The starting design was a 78-residue minibinder that laid two helices against a largely helical face of its target, an anti-sigma factor antagonist from Bacillota.

Target sequence: MEVALTQKESCLIAALNGELDVATVPWARAQLEAALTPGIKGLVLDVSRVTFMDSSGLGFLLGRYRWFMERGGAVAVAGARSQVKRVLELSGLAKIMPVTATVKEALERVGREK

Starting binder: NNDDAIPAGTPLGRRIRRLKTKLKSLEIVMKDARELIDFMERKGMDPNAIQHLKDLLEAFKKEYRETKKLYDKAMGLA

This is the structural model for those sequences.
């Protein structure tokens, strides 16, 4: 699992590459937590290169969503494909937080969520 | 952690460790889901979104119970 972080204004963009599961979630969480500063108000999780996600991965997404929502921020998930898209749809998580086709759309959604 | 009673290098020991790790992960996941539900209810957020999250929490609980069953069975073999 690789995590690439960039910041655009007050939004952190996390590009995840590999599998998001019980073995990798602790690492991904640690990378995000280390990058969070008081000025970060939004998060885009780019999962376009995530090839597999299980319940631990869903929990990771929920934990990030909870963290930002409690602080008045916003989260969106971008680029889900194949197995990852199916898991997000079947779990109902797409009905809880924005799931968009592209990072650009996700950034727009995070910008509209006050 | 993991050097309790089960040798780490055996197939059974590796399975027990994987199951224990999964149980710990699910505990965190269920806690986060529960706290988010509580937050959303206190804020009066969309009831449909809250219900989807409650359904997801129940799915996590089911997975926990099944994983616990496998863990207990593996521990009985050790």

Along binder helix 1, S25 hydrogen-bonded to target S56, V29 covered target G59, and D32 and E35 formed salt bridges with target R66. Binder L36 lay against target Y65 and R66, F39 against target M69 and E70, and the loop residue M45 against target M69. On helix 2, H52, L53, L56 and F60 lined a mostly nonpolar patch that included target L58, L62, S91 and I96, while E63 hydrogen-bonded to target S55.

All structures here, like every gain, loss or lack of change, were computed rather than measured. Each mutant was built on the template, meaning the best design so far, and compared with it.

## Mutant 1: A49I/H52F

A49I/H52F, both on helix 2, was predicted to bind much worse. Binder I49 remained as peripheral as the alanine, while F52 kept the histidine's contacts with target K95 and I96 and added G92. Elsewhere, binder M40 reached target M69, but L53 left target L62 and I96, and D32 lost its salt bridge to target R66. The added bulk may have shifted how both helices sat.

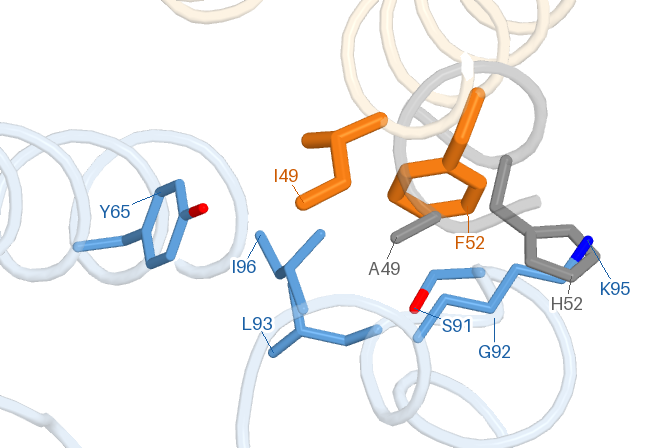
H52F and A49I near target G92, K95 and I96, with old side chains in gray, new ones in orange and target residues in blue. Each close-up shows one of several predicted models, with close polar atoms joined by dashes; the text follows the consensus of the predictions, so the two can differ.

## Mutant 2: L36F/L56G

With L36F/L56G, the modelled interaction got much weaker. Binder L36 had rested on target Y65 and R66, and L56 on target L62 and S91, but the mutant could not be placed reliably. Glycine removes a nonpolar side chain and tends to destabilize helices, a plausible cause that could not be separated from the other swap.

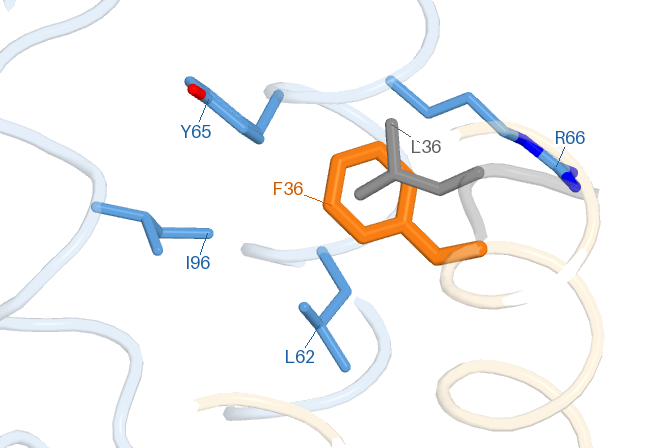
L36F beside target L62, Y65, R66 and I96.

## Mutant 3: S25L/L36W

S25L/L36W was expected to hurt badly. No dependable binding arrangement emerged, so the new contacts were unknown. Leucine could not supply the hydroxyl with which binder S25 had bonded to target S56, and tryptophan may have been too large for the space beside target Y65 and R66.

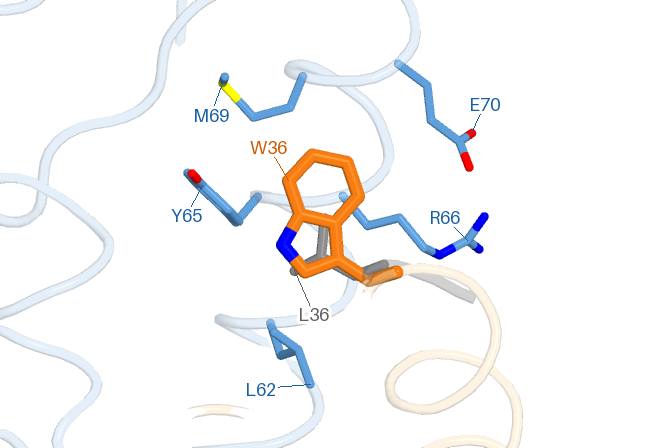
L36W with target L62, Y65, R66, M69 and E70.

## Mutant 4: S25A/L56N

The S25A/L56N mutant was expected to be a far weaker binder, and its position on the target was uncertain. Alanine removed the binder's hydrogen-bonding side chain opposite target S56. Asparagine put a polar amide where leucine had met target L62, and burying such a group without a partner is usually costly.

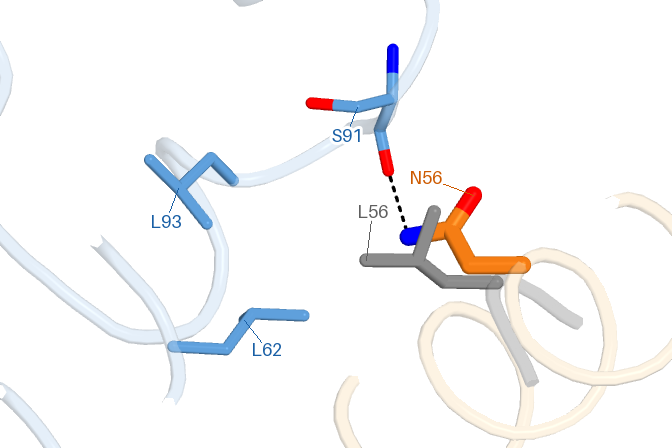
L56N near target L62, S91 and L93.

## Mutant 5: A33L/L56F

A33L/L56F was predicted to bind far worse. Binder L33 only grazed target L62, as alanine had, and F56 retained the leucine's partners, target L62 and S91. Binder H52 gained a hydrogen bond to the backbone of target S91 and contact with G92, while binder L53 lost target L62. Crowding between the helices was possible, but the contacts did not explain so large a drop.

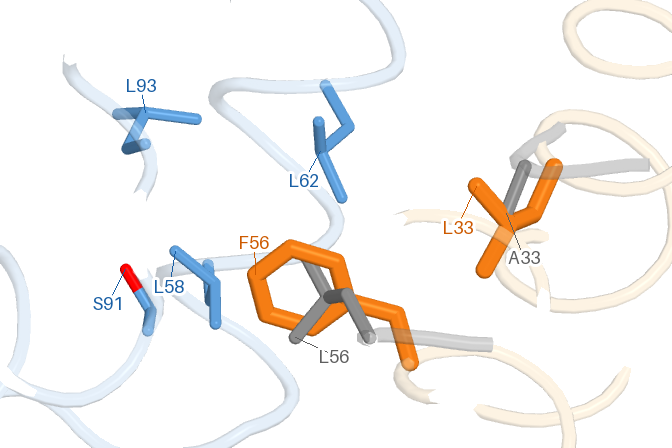
L56F and A33L around target L58, L62, S91 and L93.

## Mutant 6: S25E/F39W

S25E/F39W left the modelled interaction about the same, and the template was kept. Binder E25 traded the hydrogen bond to target S56 for contact with target V22 and P26 and a salt bridge to target R29. Binder W39 covered target M69 and E70 as phenylalanine had, while H52 slipped off target I96. Both swaps may have been tolerated, or their effects may have cancelled.

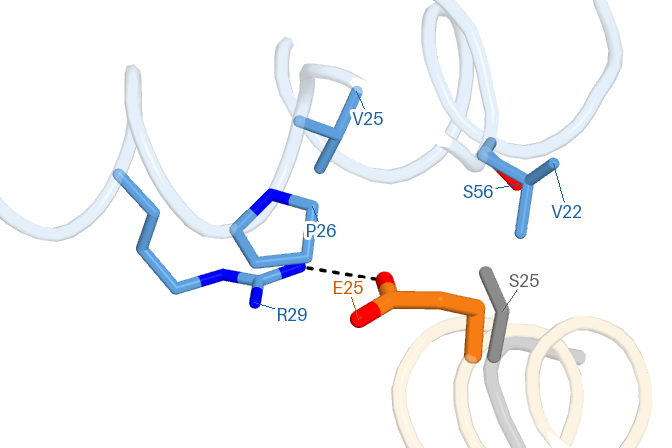
S25E among target V22, V25, P26, R29 and S56.

## Mutant 7: L56H/F60L

Together, the helix 2 swaps L56H/F60L were expected to hurt greatly. The mutant had no trustworthy placement. Both original side chains had met target L62, with binder F60 also reaching target S55 and L58, so a polar ring beside a smaller hydrophobic residue probably covered this patch poorly.

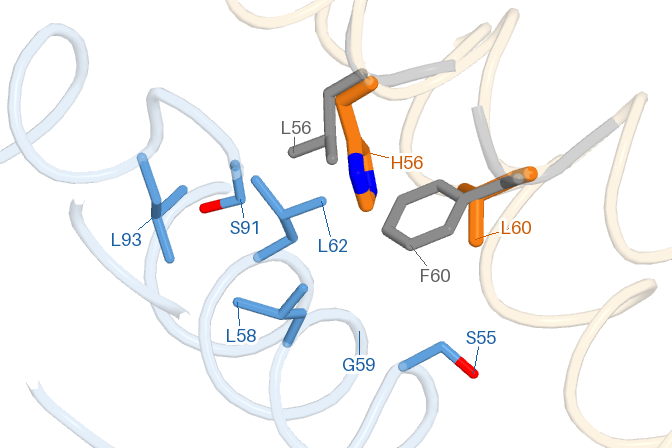
L56H and F60L, with the mutant laid onto the template's pose, near target S55, L58, L62 and S91.

## Mutant 8: T21F/F39H

The modelled interaction became much weaker with T21F/F39H. Despite its size, binder F21 made only the glancing contact with target V22 that threonine had. At the other end of helix 1, H39 kept target E70 but lost M69. Methionine likely suited a more hydrophobic ring, although the swap at binder position 21 may have contributed.

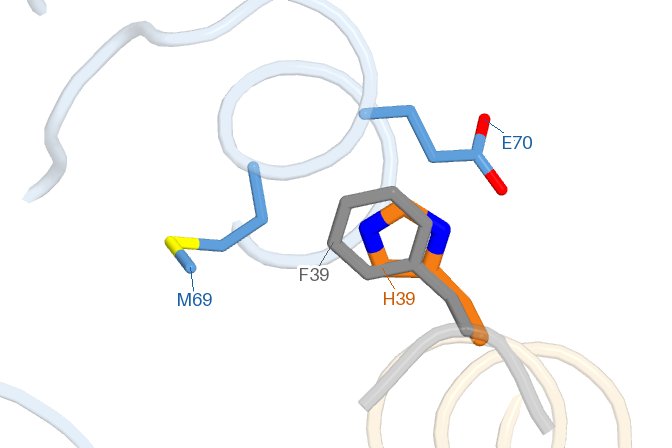
F39H beside target M69 and E70.

## Mutant 9: L36Y/H52A

L36Y/H52A was expected to make a much weaker binder, and it gave no reliable complex. Alanine removed the ring that had leaned on target K95 and I96, while tyrosine brought bulk and a hydroxyl to the site by target Y65 and R66. Either could have upset the fit.

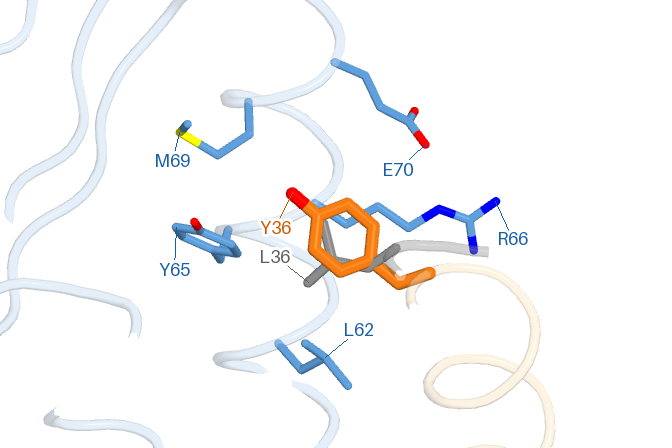
L36Y near target L62, Y65, R66, M69 and E70.

## Mutant 10: A33G/H52D

A33G/H52D was predicted to bind much worse. Binder D52 formed a salt bridge with target K95 but gave up I96. Target L62 gained contact with binder L36, lost it with F60 and stayed at the edge of reach for position 33. The new charge pair may not have repaid the lost nonpolar contact, and both glycine and aspartate are poor helix formers.

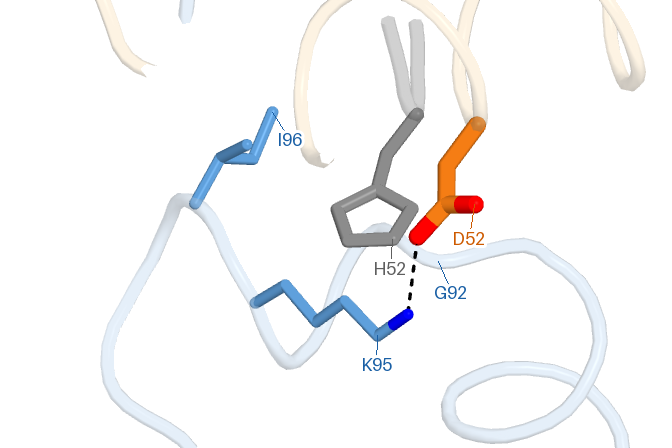
H52D with target G92, K95 and I96.

## Mutant 11: L26F/L36I

L26F/L36I was expected to hurt. Binder F26 settled against target S55, which leucine had only brushed, and I36 added target L62 and M69 to Y65 and R66. Binder D32 also lay closer against target R66, but F39 lost target E70 and H52 lost target I96. Those losses, or isoleucine's lower helix preference, may have outweighed the local gains.

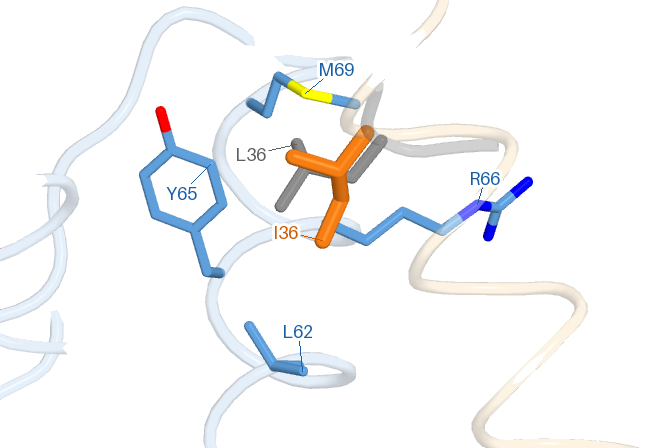
L36I among target L62, Y65, R66 and M69.

## Mutant 12: I28W/E35Y

With I28W/E35Y, the modelled interaction got weaker. Neither isoleucine nor tryptophan at binder position 28 held a consistent contact with the target. Binder Y35 still lay along target R66 but lacked the glutamate's salt bridge, the most visible candidate for the decline.

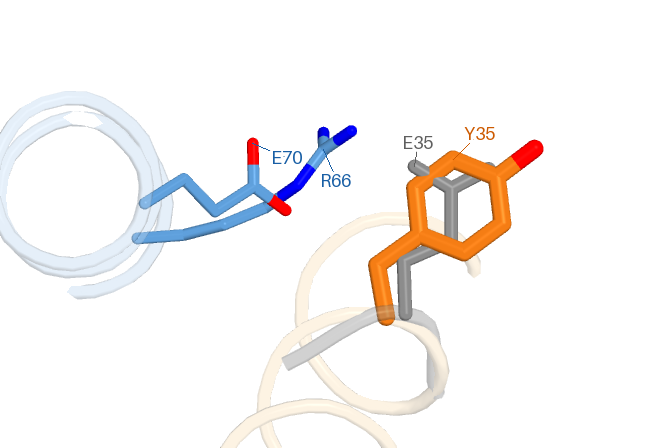
E35Y beside target R66 and E70.

## Mutant 13: A49W/L56W

The A49W/L56W mutant was predicted to bind far worse, and its docking was unresolved. Binder A49 had been on the fringe of target K95 and I96, whereas L56 had sat directly on target L62 and S91. Two large rings on this face of helix 2 may have kept it from seating.

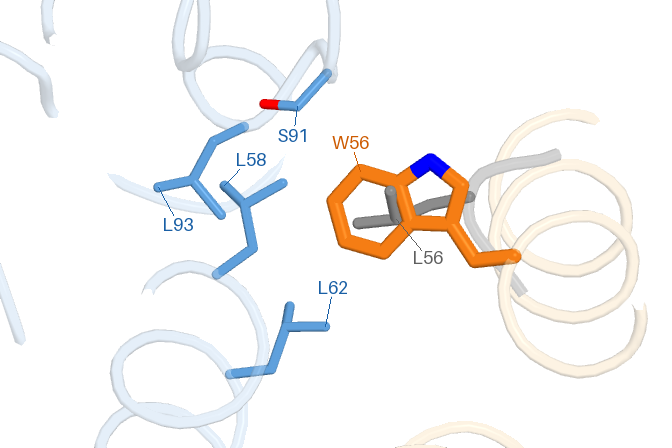
L56W near target L58, L62, S91 and L93.

## Mutant 14: E35Y/E63Q

E35Y/E63Q was expected to hurt severely. The swaps removed the binder charge paired with target R66 and neutralized the side chain hydrogen-bonded to target S55. Glutamine can still form hydrogen bonds, however, and without a credible structure the size of the loss went unexplained.

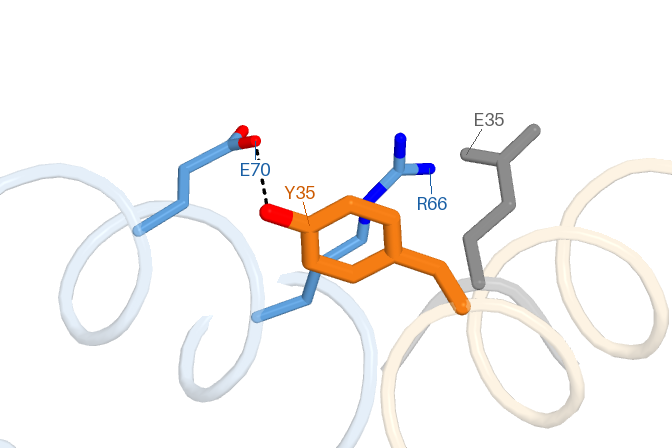
E35Y with target R66 and E70.

## Mutant 15: E35R/L36F

E35R/L36F was predicted to bind better and became the template. Binder R35 stayed against target R66, now with like charges close together, and formed a salt bridge with target E70 instead. Binder F36 kept target Y65 and R66 and extended to L62 and M69, although binder F60 lost target L62. The new charge pair, the broader nonpolar cover or both could have been responsible. The result also suggested that L36F alone did not account for the drop in mutant 2.

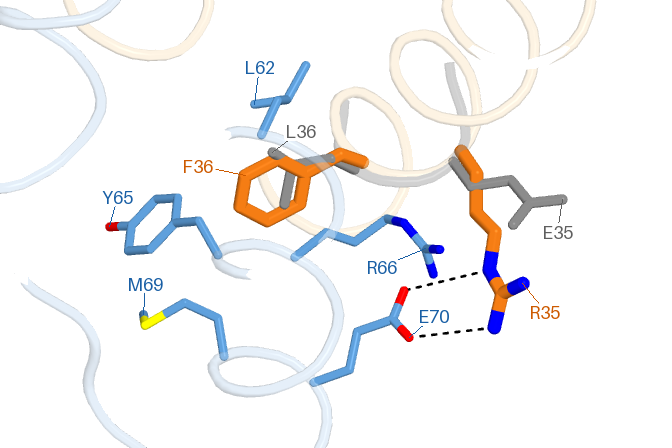
L36F and E35R against target L62, Y65, R66, M69 and E70.

## Mutant 16: D32E/F36L

D32E/F36L made the modelled interaction much stronger, and this mutant became the template, carrying E32 and R35 with the original L36 restored. One methylene longer than aspartate, binder E32 kept the salt bridge to target R66 while also lying over G59. Binder L36 held target L62, Y65 and R66 but released M69.

Further along helix 1, K24 met target V22, and S25 and I28 nestled against target S56. The hydrogen bonds from binder S25 and E63 disappeared, as did the contact of F60 with target S55. Glutamate's reach may have let helix 1 sit better, though its effect was not isolated from the return to leucine.

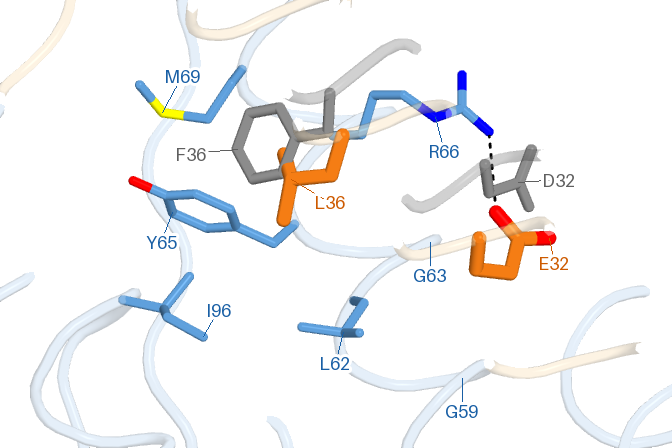
F36L and D32E near target G59, L62, Y65, R66 and M69.

## Mutant 17: E32F/L36M

E32F/L36M was expected to be a weaker binder than the new template. Binder F32 covered target G59 and G63 but could not form the salt bridge to R66, and M36 kept target Y65 and R66 while losing L62. Binder F60 also left target L58, and R42 replaced R35 as the binder's positive charge near target R66. Losing the acidic partner for that arginine probably mattered, as may the thinner cover on the target leucines.

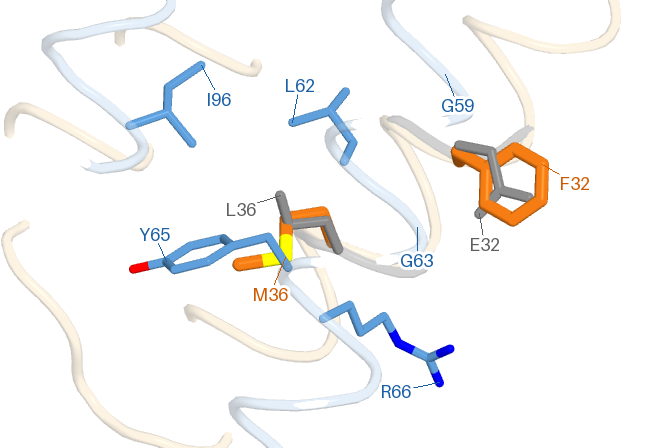
L36M and E32F around target G59, L62, G63, Y65 and R66.

## Mutant 18: E32D/L56A

E32D/L56A was predicted to bind much worse. Binder D32 still paired with target R66 but no longer covered G59, and A56 only skimmed target S91 and L93, where leucine had rested on S91. Binder K24, S25 and I28 lost their hold around target V22 and S56. The salt bridge from binder R35 to target E70 returned, as did the contacts of F60 and E63 with target S55. This near reversal of mutant 16 suggested that position 32 influenced how the binder sat, though shortening L56 could also have caused much of the loss.

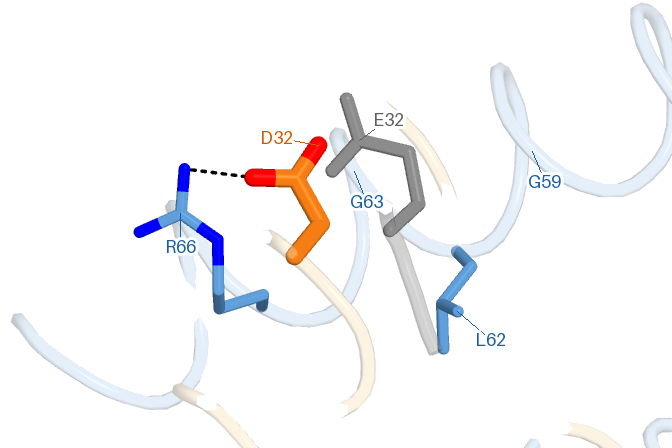
E32D beside target G59, L62, G63 and R66.

## The resulting design

The best design overall was mutant 16: NNDDAIPAGTPLGRRIRRLKTKLKSLEIVMKEARRLIDFMERKGMDPNAIQHLKDLLEAFKKEYRETKKLYDKAMGLA

It differed from the start only by D32E/E35R and was predicted to bind far better, with a confidently modelled interface.

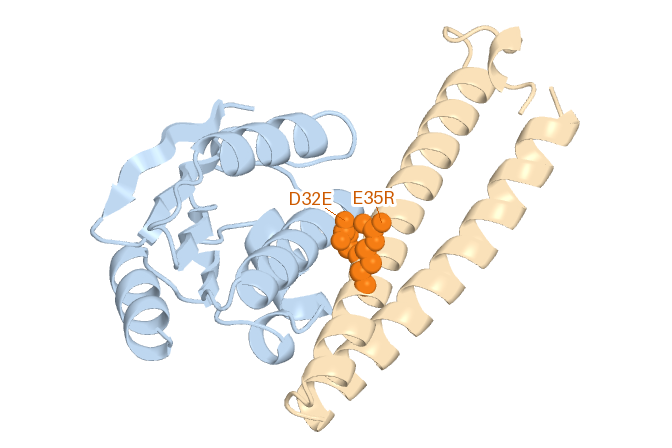
The whole final complex, with the target in pale blue, the binder in pale orange and the side chains changed by D32E/E35R as orange spheres.

## What the target wants

On binder helix 1, the predictions favored glutamate at position 32, long enough to cover target G59 while pairing with R66. Arginine at binder position 35 accompanied both gains, but was never tested alone, and its salt bridge to target E70 was absent from the final design. Binder position 36 suited leucine against target L62, Y65 and R66, with phenylalanine workable alongside R35. Position 39 appeared to need a large hydrophobic ring over target M69. Binder T21, K24, S25, I28 and V29 extended the interface across target V22 and the stretch from S55 to G59.

On helix 2, the predictions favored the original residues. Binder H52 combined contact with target K95 and I96 with hydrogen bonds to the backbone of S91 and G92. The nonpolar binder residues L53, L56 and F60 covered target L62, I96, S91 and L58. Every mutant that altered binder H52 or L56 was predicted to bind much worse, though each carried a second swap.

The predictions argued against resizing binder L56 or making it polar, putting glycine in the helices, and removing the acid at position 32. They also gave little support to adding bulk for its own sake, since new local contacts often came with losses elsewhere.